A nanobody against an archaeal cobalt-precorrin-7 (C5)-methyltransferase

The starting design is a nanobody that sits against the C-terminal end of an archaeal cobalt-precorrin-7 (C5)-methyltransferase. All structures and binding effects here are computed, and none is measured.

Target: MVTPEAAQTIRQAKLVYGSPRAIGLAGEHICCEARAIEDYGRIHELPSDAVVLSTGDPNLSGLGKFAGPDDVVIPGISSLQVACARMKVDLTDIVVVNAHGRNPKPAAVKFRLAITSGSTVFLLPSPNFGVDEVVSILESIRLDVPIAVFEKLGYPDEHVKVGTLEKPPRLASQLHCMIVGPALENDLNI

Starting nanobody: QVQLVESGGGLVQAGGSLRLSCAASGLPFRNYRMGWFRQAPGKEREFVAAITYNGKTKYADSVKGRFTISRDNSKNTQYLQMNSLKPEDTAVYYCAAIRFGSKKVTENIDYWGQGTQVTVSS

Folding the sequences together gives this model.
Amino acid sequence: MVTPEAAQTIRQAKLVYGSPRAIGLAGEHICCEARAIEDYGRIHELPSDAVVLSTGDPNLSGLGKFAGPDDVVIPGISSLQVACARMKVDLTDIVVVNAHGRNPKPAAVKFRLAITSGSTVFLLPSPNFGVDEVVSILESIRLDVPIAVFEKLGYPDEHVKVGTLEKPPRLASQLHCMIVGPALENDLNI
Amino acid sequence: QVQLVESGGGLVQAGGSLRLSCAASGLPFRNYRMGWFRQAPGKEREFVAAITYNGKTKYADSVKGRFTISRDNSKNTQYLQMNSLKPEDTAVYYCAAIRFGSKKVTENIDYWGQGTQVTVSS
Repeated sequence: MVTPEAAQTIRQAKLVYGSPRAIGLAGEHICCEARAIEDYGRIHELPSDAVVLSTGDPNLSGLGKFAGPDDVVIPGISSLQVACARMKVDLTDIVVVNAHGRNPKPAAVKFRLAITSGSTVFLLPSPNFGVDEVVSILESIRLDVPIAVFEKLGYPDEHVKVGTLEKPPRLASQLHCMIVGPALENDLNI
Repeated sequence: QVQLVESGGGLVQAGGSLRLSCAASGLPFRNYRMGWFRQAPGKEREFVAAITYNGKTKYADSVKGRFTISRDNSKNTQYLQMNSLKPEDTAVYYCAAIRFGSKKVTENIDYWGQGTQVTVSS
């Protein structure tokens, strides 16, 4: 989903850089040459008037971390915002945990700390830290809070599954993100 | 050691109001739903109200519109505001700490308080 500000910035660009996916998603707004990013470590060497695309929001595990002092970061609609909208969870109730990367330990520590203090967690998972690892942590602290998993969030074939420790949600495709915690509880069974 | 300590009970005339409090210690309060149950002489303990961490509530039909449950997570305390009291509300009121889960509220209680007497005179 592209905001009006982002769409206008892209339409006015003289040169656009991005991943093949980001270029495809923004395609209807691109009015100039679009080039793939070849070296993410050298983003700062791109022309000062080029627009660099980041999917979702640049500051949620996106390319915003590469912005220099003179660069302008244009906000987008993040998977955090979309997931919380689907589950009707207030963003102020959320602790964000990013497990992207090779080592799952920092994410596991942050997840454990947040969940044991009663917070609800939005998780960007990795192959090394997903549903099984979340379930294992919740079992170890005997905390049976709801677990929501999201597949293809924001696409027409989006799927949301909610489960518990006793019946964890099962995935049909690649896990996009998760919400875990007490803010997911919608009703009380008497 | 977990403790749930009720206060605020007493004698009140019909139509009156009372506010019950339950202070919790020794448990991770934010990880519990909280509830109130009551037991009249010669009757079984019955559900009155429950509240989730994020403030969603459920009430027994007999108290809907008259009782309001609330919680203050910063003080580890829950409350029951009881308005328009009736003689039928006379009971010992118990605080309950209810574990999260898919089971019924009445089947998931980890801890009970000692109870506080509420007596409504006609």

Numbering runs sequentially along each chain, with no antibody scheme. The target's tail, E185 to I190, lies against the nanobody's R33, F47, T52, K58 and CDR3 loop. Binder R33 forms a salt bridge with target E185, and binder V105 shares a backbone hydrogen bond with target N189. Nearby, binder N31 meets target L143, and binder Y53 meets target P182. Each design mutates the template, meaning the best nanobody so far, and is compared with it.

1. Should I expect N54F/G101K/V105T to boost binding? No, expect a decline, with no reliable placement on the target. In the template, N54 in CDR2 hydrogen-bonds to the backbone of target A183, which a phenylalanine side chain cannot do. In CDR3, threonine puts a hydroxyl where V105 leans on target L188, and lysine adds bulk where G101 grazes target D144. Any of these could be responsible, and the template stays.

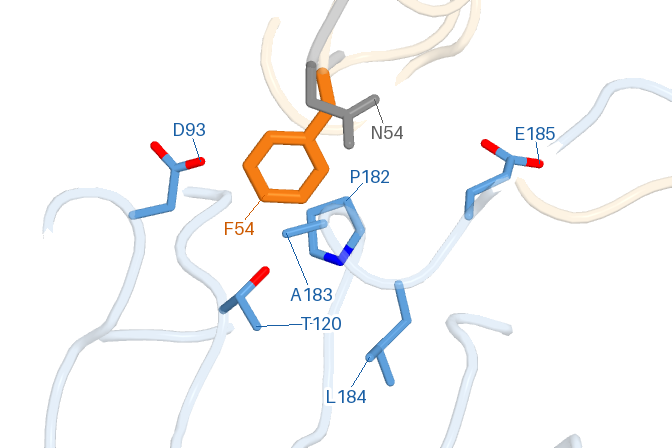
N54F laid onto the earlier pose near target P182, A183 and E185, with the old side chain gray, the new one orange and target residues blue. Here and below, any dashes link polar atoms that lie close in one sampled model; the text goes by what most predictions agree on, which may be fewer bonds.

2. Suppose someone swapped in N31L/K58Y. Would that be an upgrade for binding? Yes, a predicted upgrade. In CDR1, leucine keeps the contact with target L143 and offers it a nonpolar partner. In CDR2, tyrosine keeps the lysine's contacts with target L188 and I190 and also reaches D187, which gains a salt bridge to binder K56. Better nonpolar contact may explain the gain, though neither mutation is isolated. Both enter the template.

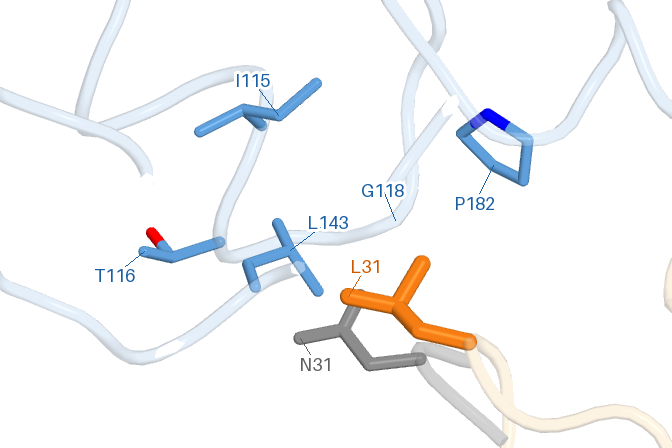
N31L among target T116, G118 and L143.

3. How does L31P/T52Y/Y58G change affinity for the target? It probably lowers it sharply, and the model finds no convincing arrangement. Glycine removes the ring lying against target D187, L188 and I190. Proline constrains CDR1 where leucine meets target L143, and tyrosine may crowd the spot where T52 in CDR2 skims target E185. None is kept.

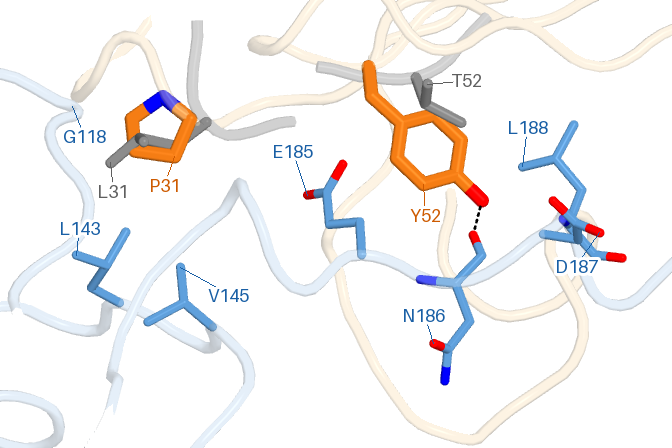
L31P and T52Y with target L143, E185 and L188.

4. Does the L31N/G101S/V105I variant bind more tightly than the template? No, it is predicted to bind far less tightly, and its position is uncertain. Asparagine gives up the leucine's nonpolar contact with target L143, while isoleucine enlarges the side chain against target L188. G101 has no lasting contact, so serine might act through loop shape. The template is unchanged.

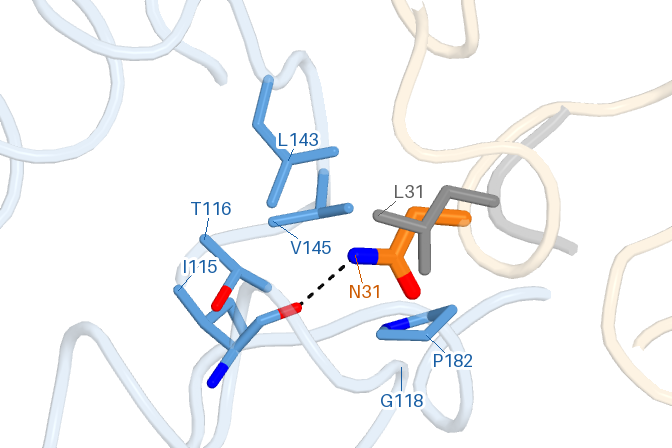
L31N near target G118, L143 and V145.

5. May I ask whether T52R/K103R/V105L is bad news for binding? Yes, very bad news in the prediction, which cannot place the nanobody with any certainty. Arginine at 103 could in principle preserve the lysine's salt bridge with target E166. Arginine at 52 may be too long despite the acidic target E185 nearby, and leucine at 105 changes the shape presented to target L188. All three are dropped.

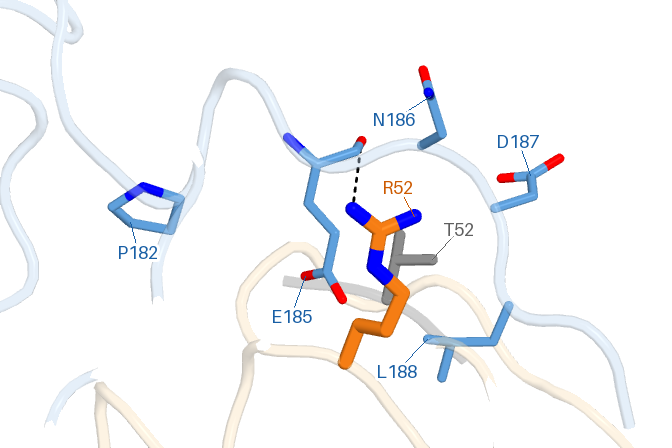
T52R beside target E185, N186, D187 and L188.

6. Should I expect T52Y/Y53R/Y58N to boost binding? No, a decline is likely, and no dependable complex emerges. CDR2 loses the ring resting on target P182 and the ring covering target L188 and I190, both to more polar side chains. A new ring at 52, beside target E185, apparently does not compensate. The template stands.

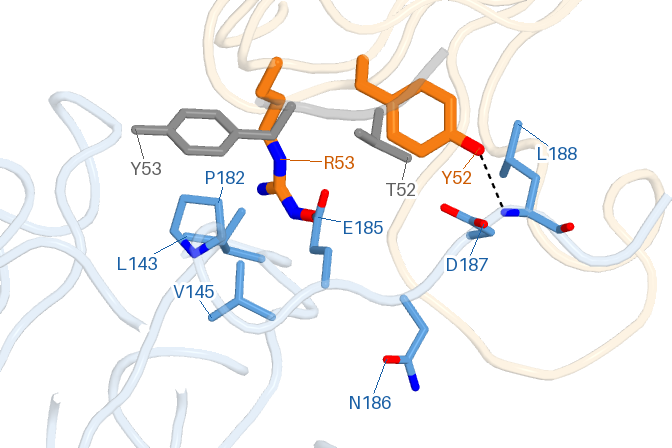
Y53R and T52Y with target P182, E185 and L188.

7. Would swapping in Y58E/K103T be an upgrade for binding? No, it is modelled as a large downgrade, without a settled binding mode. Glutamate replaces a ring against target L188 and I190 and brings negative charge close to D187. Threonine cannot make the salt bridge to target E166. Both may suit this acidic surface poorly, and neither is retained.

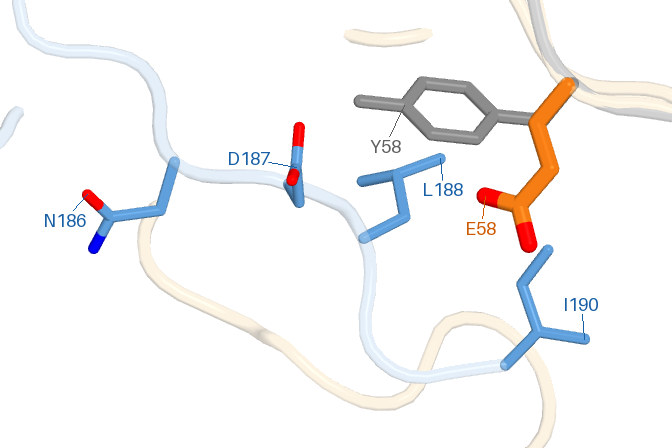
Y58E laid onto the earlier pose beside target D187, L188 and I190.

8. How does Y32R/T52I/K103R change affinity? It probably raises it. Where threonine only brushes target E185, isoleucine rests against both E185 and L188, plausibly a better fit from a slightly larger, nonpolar side chain. R32 in CDR1 lightly touches target R142 and D144, whereas the tyrosine had no steady partner. R103 keeps the salt bridge with target E166. Elsewhere, binder V2 and P28 reach target R142 and P28 also meets L143, while binder F100 loses target V145. The three mutations share the credit and join the template.

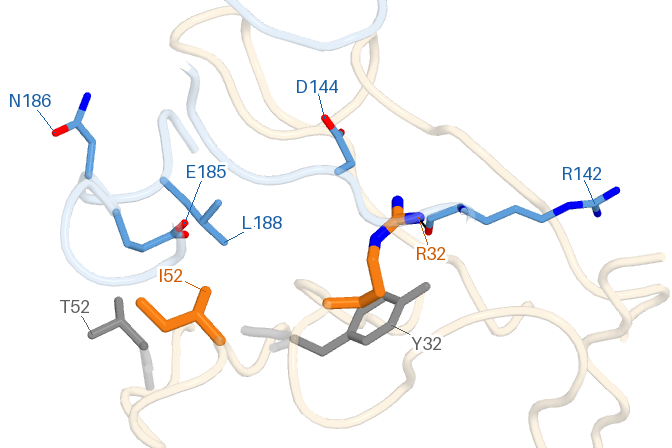
T52I and Y32R with target R142, D144, E185 and L188.

9. Does the L31N/Y58K variant bind more tightly than the template? No, much less tightly according to the model, which leaves its placement unresolved. Restoring these starting residues removes the leucine against target G118 and L143, along with the tyrosine that hydrogen-bonds to target D187 and covers L188 and I190. This template seems to depend on at least one of them, and it stays.

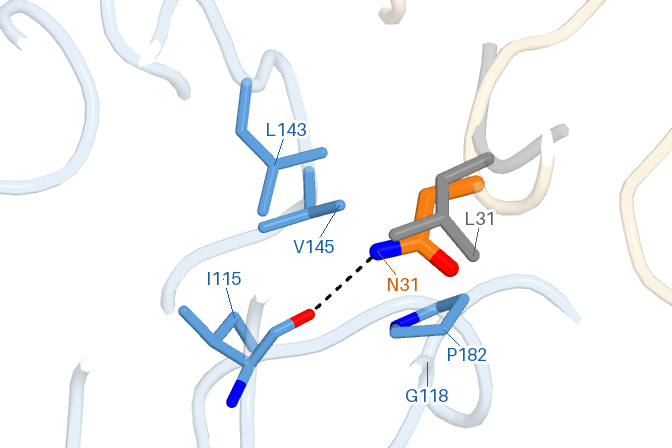
L31N beside target G118, L143 and V145.

10. Is R33K/Y53W/G101L bad news for binding? Yes, the predicted loss is severe, with no trustworthy docked structure. R33 in CDR1 pairs with target E185 and hydrogen-bonds to the N186 backbone, and lysine may not manage both. Tryptophan is larger than Y53 and lacks its hydroxyl, putting a hydrogen bond to the target P182 backbone at risk. Leucine adds bulk where G101 just reaches target T164. None carries forward.

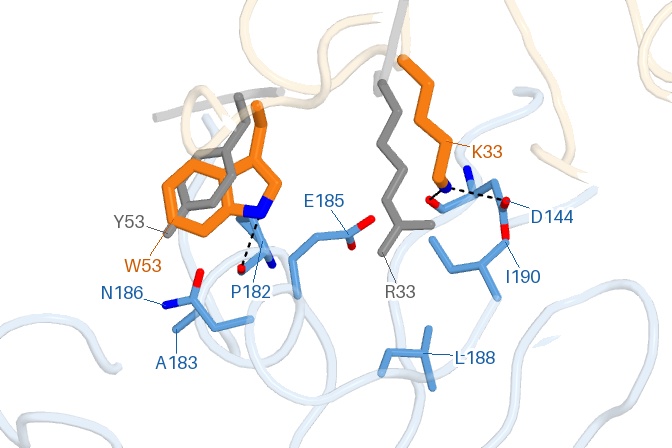
Y53W and R33K with target P182, E185, N186 and L188.

11. Should I expect R30S/I52W/D110R to boost binding? No, expect a steep decline and an ill-defined complex. D110R in CDR3 could relieve repulsion from target D144. However, serine is probably too short for the hydrogen bonds that R30 in CDR1 makes to the backbone of target T116 and S117, and tryptophan may overfill the space by E185 and L188. The template remains.

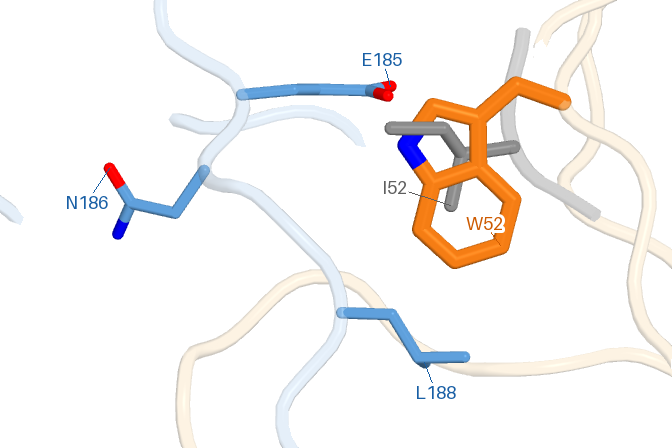
I52W against target E185, N186 and L188.

12. Suppose someone swapped in P28I/I52K/V105M. Would binding be upgraded? No, a major downgrade is predicted, and the nanobody finds no clear seat. CDR1 loses a rigid proline against target R142 and L143. Lysine brings charge to the isoleucine's contact with target L188, and flexible methionine replaces the compact valine beside target I190. Their separate effects are unknown, and all are discarded.

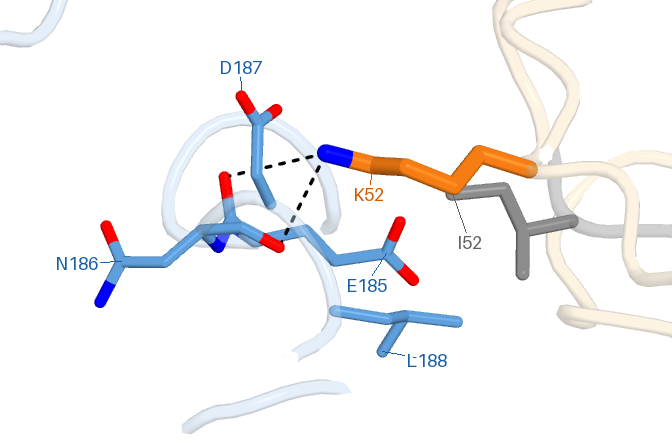
I52K near target E185, D187 and L188.

13. How does G26K/A50F change affinity? It probably lowers it a great deal, with no credible fit to the target. G26 in CDR1 is just within reach of target R142, so lysine could be repelled. A50 in CDR2 has only a glancing contact with target L188, yet may have no room for a ring. The template is kept.

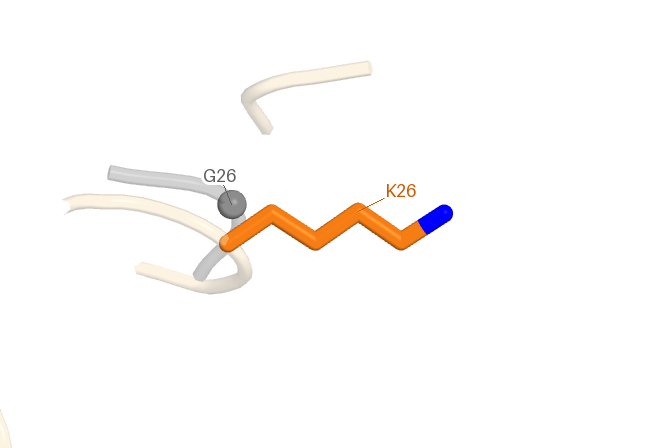
G26K laid onto the earlier pose, with no target residue close enough to be drawn.

14. Does the L31N/M34S/Y58K variant bind more tightly than the template? Yes, it is predicted to bind far more tightly, in a shifted pose. N31 meets target V145 in place of the leucine's G118 and L143. K58 still lies along target L188 and I190 but lacks the tyrosine's hydrogen bond to D187. Binder R33 gains a bond to the target D187 backbone, and binder I52 reaches target N186. Binder R30 gains target G118 but loses its bond to S117, and binder V2 and P28 leave target R142. Only M34S separates this from design 9, so it makes the difference in this background. Neither methionine nor serine at 34 steadily touches the target, so direct contacts do not explain it; the smaller residue may let CDR1 settle differently. This becomes the template.

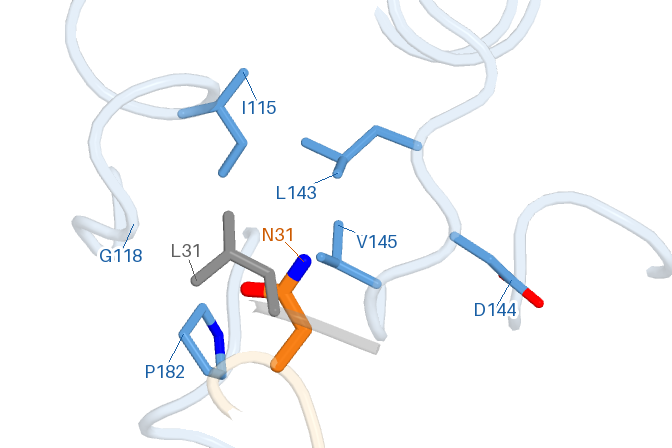
L31N with target G118, L143, D144 and V145.

15. May I ask whether N31Y/I52L/F100E is bad news for binding? Yes, the computed drop is large, and the orientation is left in doubt. F100 in CDR3 nestles among target D144, V145, P146, T164 and E185, so glutamate would trade a ring for a negative charge near acidic side chains. Tyrosine adds bulk by target V145, and leucine alters the branching against target N186 and L188. None is adopted.

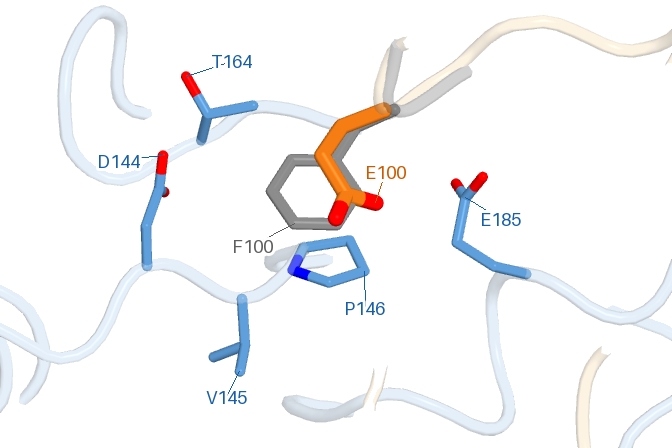
F100E laid onto the earlier pose among target D144, V145, P146, T164 and E185.

The best overall is design 14, which differs from the start by Y32R/M34S/T52I/K103R. It is predicted to bind far better than the start, though its modelled interface is only moderately certain.

Final nanobody: QVQLVESGGGLVQAGGSLRLSCAASGLPFRNRRSGWFRQAPGKEREFVAAIIYNGKTKYADSVKGRFTISRDNSKNTQYLQMNSLKPEDTAVYYCAAIRFGSRKVTENIDYWGQGTQVTVSS

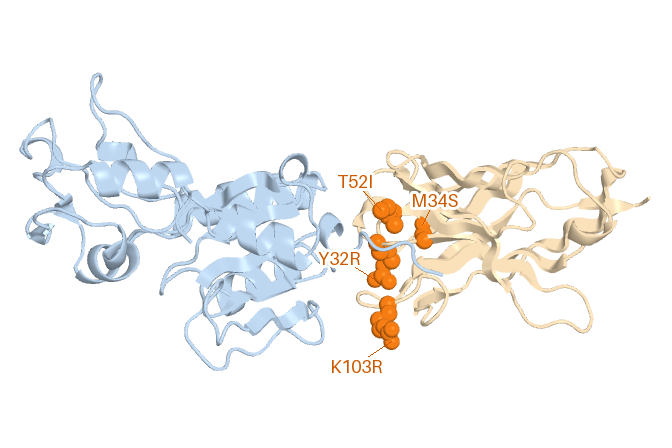
The whole final complex, with the target pale blue, the binder pale orange and side chains that differ from the start as orange spheres.

The predictions favor a binder that holds the target's tail with both polar and nonpolar contacts. Arginine at binder position 33 pairs with target E185. Compact, beta-branched I52 and V105 meet target L188, with V105 also bonding to the N189 backbone. Binder F47, K58, K104 and T106 surround target I190. Beside the tail, the predictions favor aromatic F100 against target V145 and P146, Y53 against P182 with a hydrogen bond to D93, and the long R30 reaching the T116 backbone. The preference at binder positions 31 and 58 depends on context: leucine and tyrosine do better with M34, while asparagine and lysine do well with S34.

The predicted losses argue against very large or charged residues at 52, acidic residues at 58 or 100, added bulk at 50 or 101, and replacing V105. These cautions are inferences, since every such mutation comes with others.